# Nanobody variants against a bacterial nucleotidyltransferase domain protein

The starting design was a nanobody modelled against a bacterial nucleotidyltransferase domain protein, where it lay across a helix and a neighbouring strand. All structures and reported effects on binding came from computation, not experiment.

Target sequence: MPIAKDKKDYVNKIMDEIVGSMRRIFGDDLRQVILFGSYARGEEEVYSDMDVMVLVNLRDAELCKYNNVLAEVMTDISVKYGVLPAIIDKNYEQFYHWLPVLPFYRNVKNEGIEFYAS

Starting nanobody: QVQLVESGGGSVQAGGSLRLSCAASGSFDDIYILGWFRQAPGKEREGVAALRKGGSYRYYANSVKGRFTVSLDNAKNTVYLQMNSLKPEDTALYYCAASDDFGQKAREPENYDYWGQGTQVTVSA

Structure prediction before any mutation:
């Protein structure tokens, strides 16, 4: 990455493409897409995961049938942009229900950068 | 340094429409997020709508979802707020705001760097 502004523009472009893929996969069930972790803090290194939380109106029991298509998106993004996306899908209501007691969810909420909301 | 100038405010009857414009000048290329805020007399300034420049992210306050649409014309460096089905409770001074902070949260006014002077919207019953 040549400079900090160009790196942030690069992340913005990648996240817009991830959002596009999530909208295609989940349709009206898609509620939120959040960048978190080192990329959200501006602390990423070459091999840092690009951590993405995807919140959907689907019960957790239904999410496993999306595992293969999400893996394909992660691979496609990795090949195209040279980053390591780590996409985590969760039920929207469960995320906010457990938010007050689960430190990981609070960290996602507090440090995360929102790239989609419906 | 970015300057923001709002226009398009006015008086309209409930159920009517208005389109607000926010023309940006200066270092617009450095901006990551643009938002609309409003403040009614005696109330705190609240986020209405926002977008990320160069992306598909849009935020809307629950009170305006389905009625208001935010958009950007990159060629004119102008942000719009299309306000449909206006209600008396939409009466407020509307502000355009912009941030050069990549992590800026859409609805939180305290970290937006640049603000317009505001344009008044008045909705009669």
């Amino acid at each position: 990455m040549p400079i900090a502004k160009d790196k942030k523009d690069y992340v913005n472009k990648i996240m817009d493409e991830i959002v596009g893929s999530m909208r295609r996969i989940f349709g009206d069930d898609l509620r939120q897409v959040i960048l978190f972790g080192s990329y959200a803090r501006g602390e990423e290194e070459v091999y840092s995961d690009m951590d993405v939380m995807v919140l959907v109106n689907l019960r957790d029991a239904e999410l496993c049938k999306y595992n293969n298509v999400l893996a394909e998106v992660m691979t496609d993004i990795s090949v195209k942009y040279g980053v390591l996306p780590a996409i985590i899908d969760k039920n929207y209501e469960q995320f906010y229900h457990w938010l007050p007691v689960l430190p990981f969810y609070r960290n996602v909420k507090n440090e995360g950068i929102e790239f989609y909301a419906s | 340094q970015v300057q923001l100038v709002e226009s398009g405010g006015g008086s309209v009857q409930a159920g009517g429409s208005l389109r607000l414009s926010c023309a940006a000048s200066g270092s617009f290329d450095d901006i990551y997020i643009l938002g609309w805020f409003r403040q009614a007399p005696g109330k705190e300034r609240e986020g209405v709508a926002a977008l990320r420049k160069g992306g598909s992210y849009r935020y809307y306050a629950n009170s305006v979802k389905g009625r208001f649409t935010v958009s950007l014309d990159n060629a004119k460096n102008t942000v719009y707020l299309q306000m449909n089905s206006l209600k008396p409770e939409d009466t407020a001074l509307y502000y355009c705001a912009a941030s050069d902070d990549f992590g800026q949260k859409a609805r939180e006014p305290e970290n937006y760097d640049y603000w317009g002077q505001g344009t008044q919207v008045t909705v009669s019953a």

Numbering runs sequentially along each chain, without an antibody scheme. On the target helix, CDR1 met K5 and K8, while CDR2 hydrogen-bonded to N12 and D16. Along the target strand, binder R52 rested on F115, and binder Y57 covered E114 to Y116. From CDR3, F102 bridged helix and strand, and K105 bonded to the backbone of target G112.

## Swapping in M52, N56 and V57

In the variant with R to M at position 52, S to N at 56 and Y to V at 57, the predicted bond with the target was about as strong as in the parent sequence, which was kept. M52 still lay against target F115 and N56 still bonded to target D16, but V57 only grazed the strand. New CDR1 contacts with target K5 and D9 may have offset the losses.

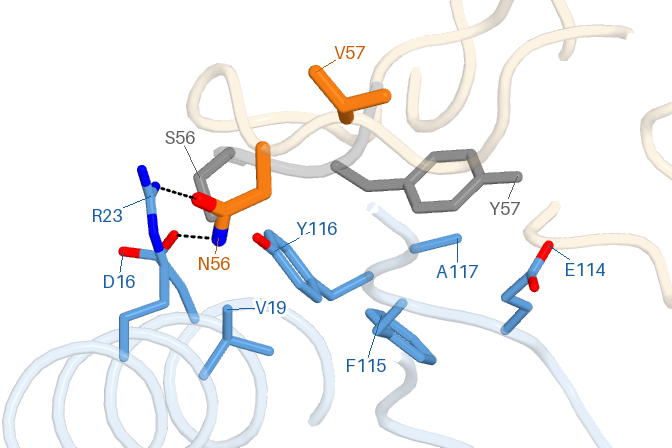
S to N at position 56 and Y to V at 57 near target D16 and E114 to Y116, with old side chains gray, new ones orange and target residues blue. Here and below, any dashes link polar atoms that lie close in one sampled model; some don't hold up in repeat predictions, and the text doesn't count them.

## Swapping in Y52, N55 and H57

With R to Y at position 52, G to N at 55 and Y to H at 57, predicted affinity came out far behind the parent sequence. No reliable pose emerged. Binder R52 and Y57 had both rested on target F115, so reshaping them together may have spoiled that fit.

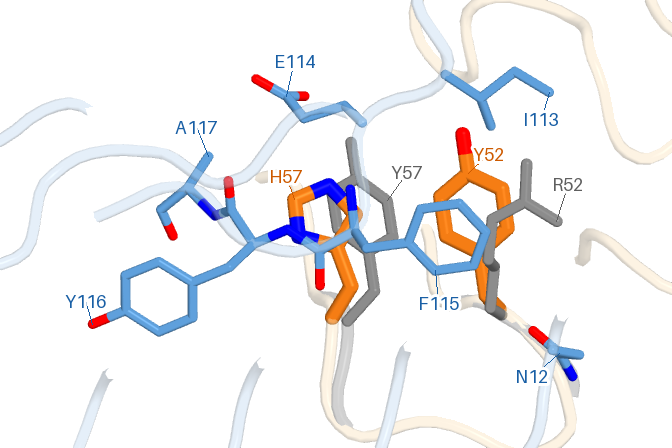
R to Y at position 52 and Y to H at 57, overlaid on the parent pose near target E114 to Y116.

## Swapping in Y52, L102 and P103

Carrying R to Y at position 52, F to L at 102 and G to P at 103, the binder formed a much weaker predicted interaction than the parent sequence. Its placement was uncertain. Leucine offers less surface than the ring that had spanned target V11 and I113, and proline restricts the loop, but neither swap was isolated.

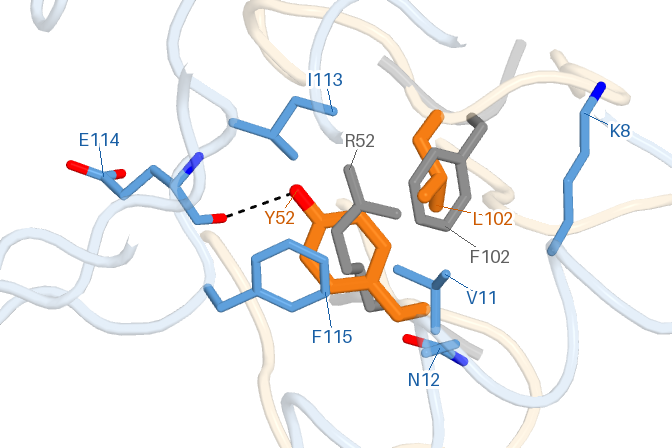
R to Y at position 52 and F to L at 102 near target V11, I113 and F115.

## Swapping in E29, Y55 and D56

Together, D to E at position 29, G to Y at 55 and S to D at 56 were predicted to impair binding severely. The model found no dependable arrangement. Binder S56 had hydrogen-bonded to target D16, which an aspartate could repel, and a tyrosine next door may have added crowding.

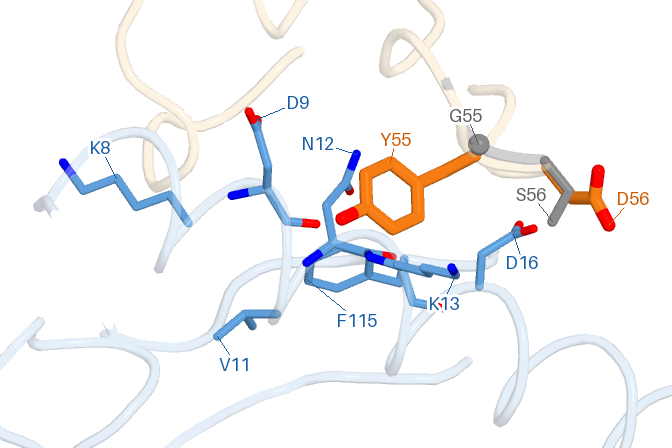
G to Y at position 55 and S to D at 56, overlaid on the parent pose near target N12 and D16.

## Swapping in H55, R104 and V106

Predicted binding was impaired in the variant with G to H at position 55, Q to R at 104 and A to V at 106. Of the replaced residues, G55 had brushed target D16 and the others had no lasting contact. With the new pose unresolved, contacts could not explain the decline.

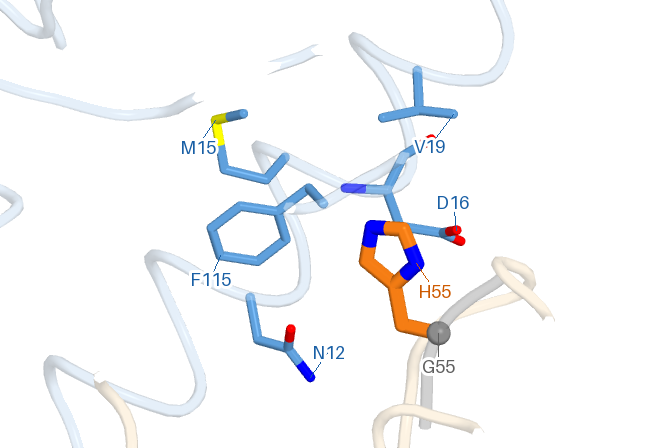
G to H at position 55 near target N12, M15 and D16.

## Swapping in W102

For this binder, F to W at position 102 was roughly neutral for predicted binding, and the parent sequence was retained. The larger ring kept target K8, V11 and I113, reached L35 and hydrogen-bonded to N12, but left F115. These changes apparently balanced.

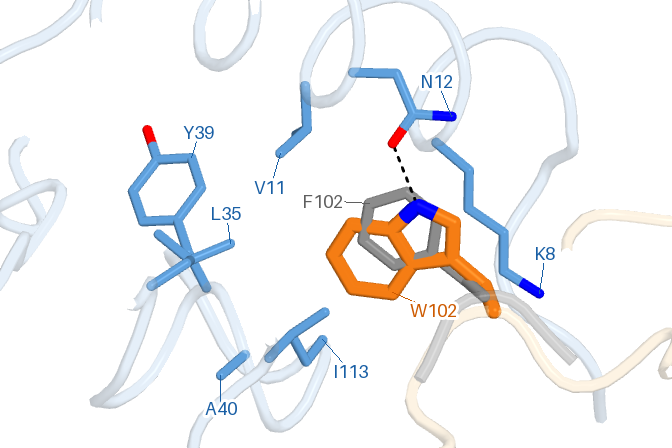
F to W at position 102 among target K8, V11, N12, L35 and I113.

## Swapping in Y52, G56 and V57

In the variant with R to Y at position 52, S to G at 56 and Y to V at 57, the modelled bond was far weaker than in the parent sequence. No trustworthy pose formed. Glycine removed the hydroxyl available to target D16. Since V57 had been tolerated alongside M52 and N56, suspicion fell more on Y52 and G56.

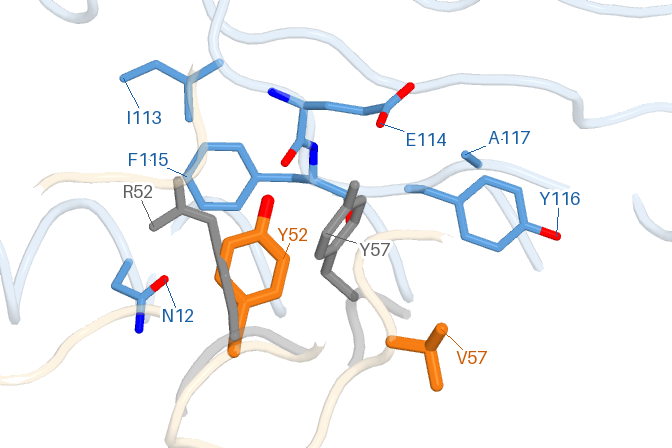
R to Y at position 52 and Y to V at 57, overlaid on the parent pose near target E114 to Y116.

## Swapping in T55

With G to T at position 55, predicted affinity came out far ahead, and this variant became the parent sequence. Where glycine had hardly reached target D16, threonine nestled against target N12, D16 and F115. Its compact, partly polar side chain probably filled a gap between the polar helix face and the aromatic ring on the strand.

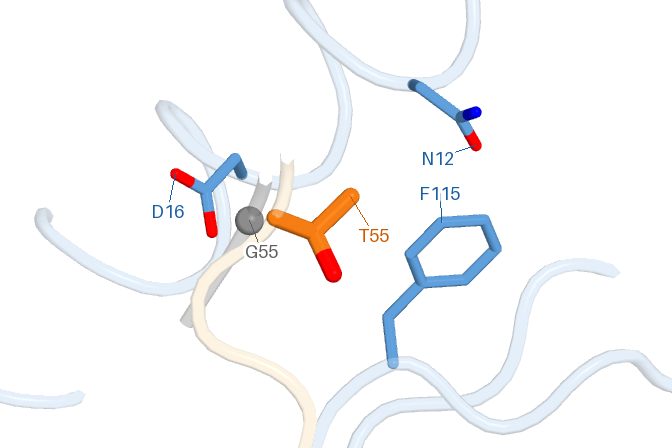
G to T at position 55 beside target N12, D16 and F115.

## Swapping in D56, R57 and W102

Carrying S to D at position 56, Y to R at 57 and F to W at 102, the binder had a far weaker predicted interaction than the new parent sequence. It could not be placed reliably. W102 alone had been neutral, which pointed toward CDR2: D56 put like charge beside target D16, and R57 removed a ring from the strand.

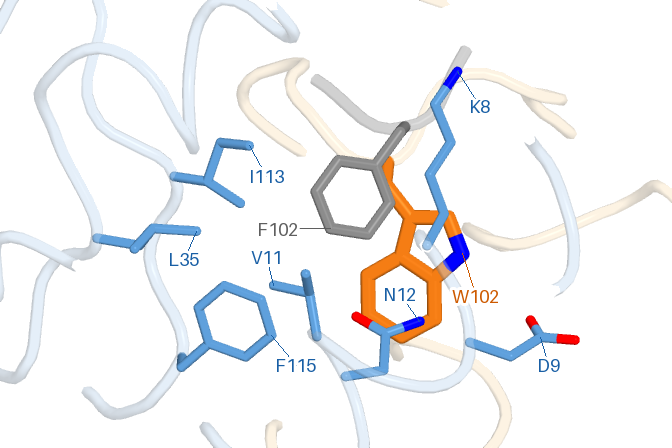
F to W at position 102, overlaid on the parent pose near target K8, V11 and I113.

## Swapping in H55

T to H at position 55 was predicted to impair binding. Histidine kept threonine's partners, reached target M15 and bonded to the backbone of target D16. The added contacts did not explain the decline, although the ring may have fitted less comfortably than threonine.

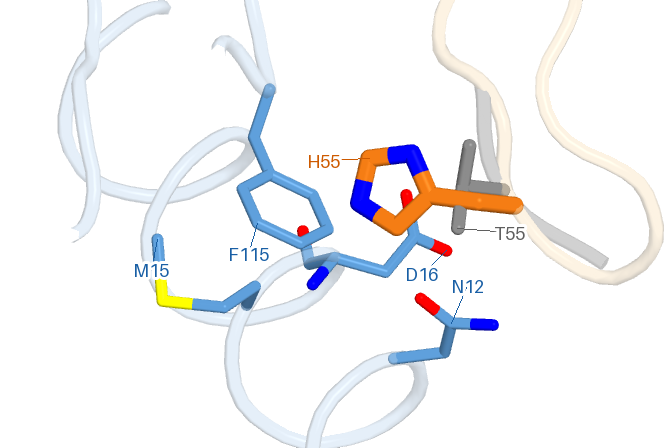
T to H at position 55 beside target N12, M15, D16 and F115.

## Swapping in H55, R104 and N105

Predicted binding was impaired in the variant with T to H at position 55, Q to R at 104 and K to N at 105. H55 sat as before, and R104 found no stable partner. Binder K105 had bonded to the target backbone at K109, N110 and G112, whereas N105 did so at E114. H55, already unfavorable alone, could have accounted for the result.

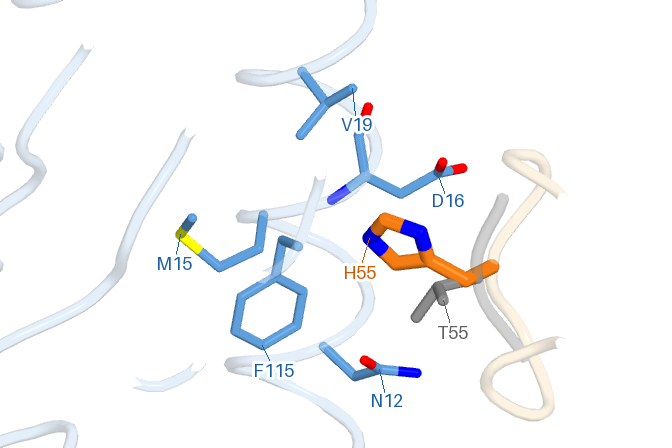
T to H at position 55 near target N12, D16 and F115.

## Swapping in S52, F57 and V107

For this binder, R to S at position 52, Y to F at 57 and R to V at 107 greatly hindered predicted binding. The pose was undetermined. In the parent sequence, target E114 accepted a hydrogen bond from Y57 and formed a salt bridge with R107. Neither replacement could supply these, and S52 offered little surface to target F115.

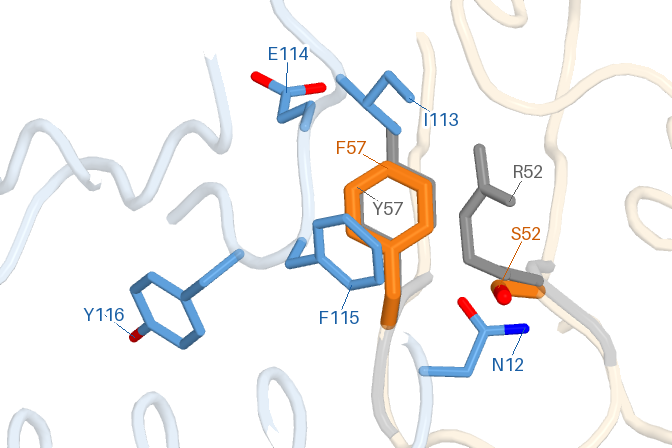
R to S at position 52 and Y to F at 57, overlaid on the parent pose near target E114 and F115.

## Swapping in P56

In the variant with S to P at position 56, the predicted bond was far weaker than in the parent sequence. No convincing pose remained. Serine had engaged target D16 through backbone and side chain. Proline has neither a backbone NH nor a hydroxyl, and may also have distorted CDR2.

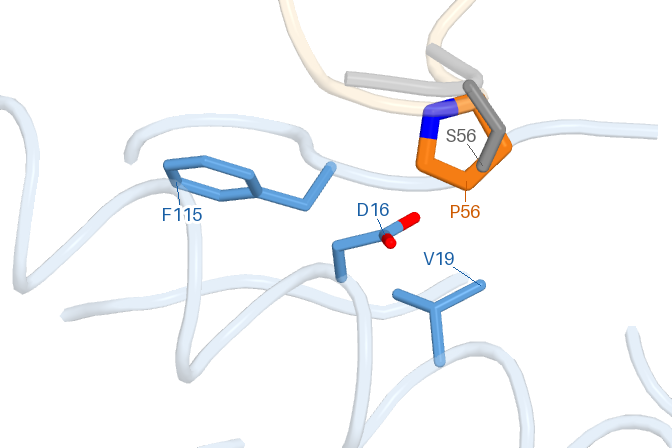
S to P at position 56 near target D16, V19 and F115.

## Swapping in W102, N105 and E111

With F to W at position 102, K to N at 105 and N to E at 111, predicted affinity came out ahead, making this the parent sequence. W102 added contact with target L35 and a hydrogen bond to target N12. N105 lay against target I113 and bonded to the backbone of target G112 and E114, while binder E111 made no persistent contact. The gain could not be assigned to any single swap.

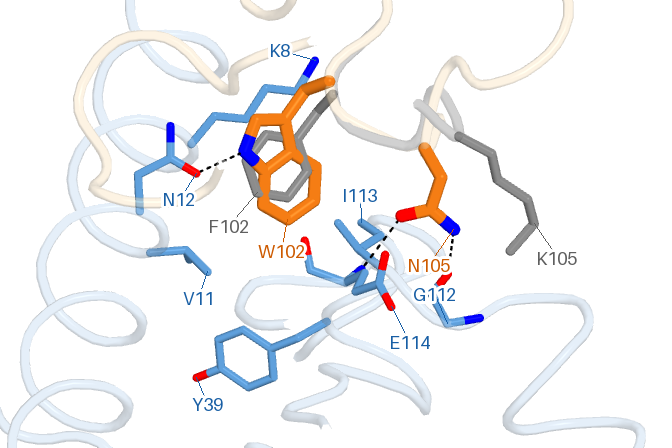
F to W at position 102 and K to N at 105 near target N12 and G112 to E114.

## Swapping in N29, R57 and L107

Carrying D to N at position 29, Y to R at 57 and R to L at 107, the binder formed a much weaker predicted interaction than the parent sequence. Its position was again unresolved. Losing the Y57 ring and the R107 salt bridge to target E114 seemed a likelier cause than N29, since binder D29 had bonded to target K5 through its backbone.

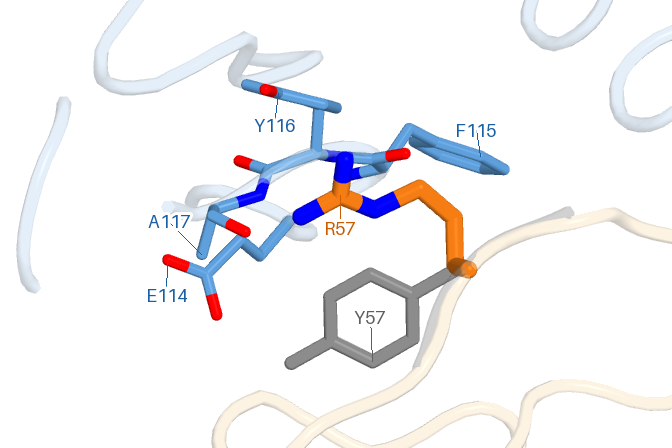
Y to R at position 57, overlaid on the parent pose near target E114 to A117.

## Swapping in E29, R104 and I106

D to E at position 29, Q to R at 104 and A to I at 106 were together predicted to improve binding, and were carried forward. E29 kept the backbone bond to target K5, R104 skimmed target I113, and I106 had no consistent contact. Binder Y57 also reached target A117. These small changes did not clearly explain the gain.

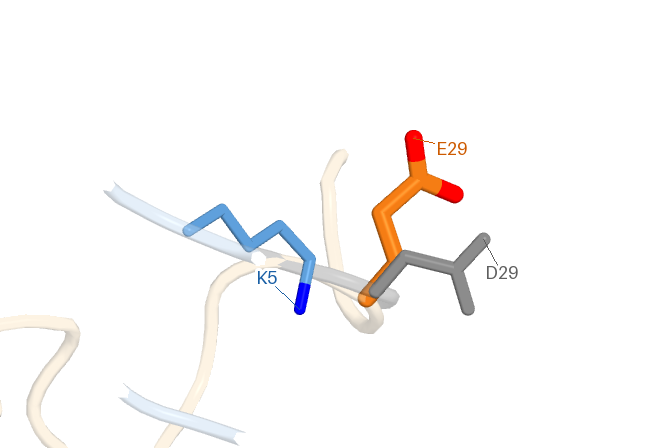
D to E at position 29 beside target K5.

## The final design

The best design combined E29, T55, W102, R104, N105, I106 and E111. Its interface was confidently modelled, and its predicted binding was far stronger than at the start.

Final sequence: QVQLVESGGGSVQAGGSLRLSCAASGSFEDIYILGWFRQAPGKEREGVAALRKGTSYRYYANSVKGRFTVSLDNAKNTVYLQMNSLKPEDTALYYCAASDDWGRNIREPEEYDYWGQGTQVTVSA

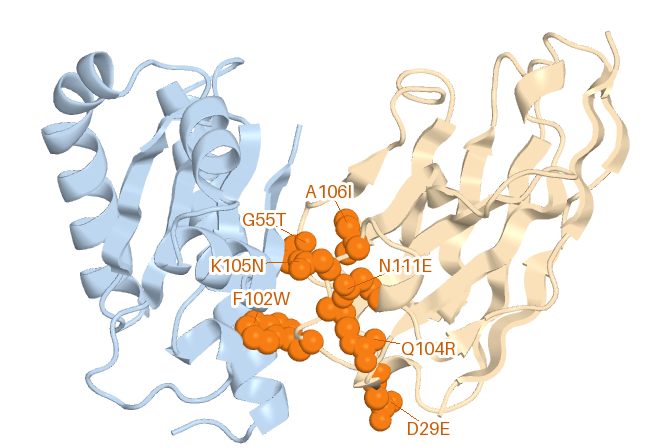
The final complex, with the target pale blue, the binder pale orange and side chains differing from the start as orange spheres.

## What the predictions favored

The clearest preference was for a compact threonine at binder position 55, against target N12, D16 and F115, over glycine or histidine. Position 56 favored a hydrogen-bond donor for target D16, with serine retained and asparagine tolerated in combination. Position 102 suited a large aromatic residue against target K8, V11 and I113.

Along the target strand, the best design used a long side chain at 52 on F115, asparagine at 105 for backbone bonds, and Y57 and R107 to engage E114. The predictions argued against proline at 56 and, less firmly because the swaps came in groups, against aspartate or glycine at 56, tyrosine or serine at 52, and removing Y57 and R107 together.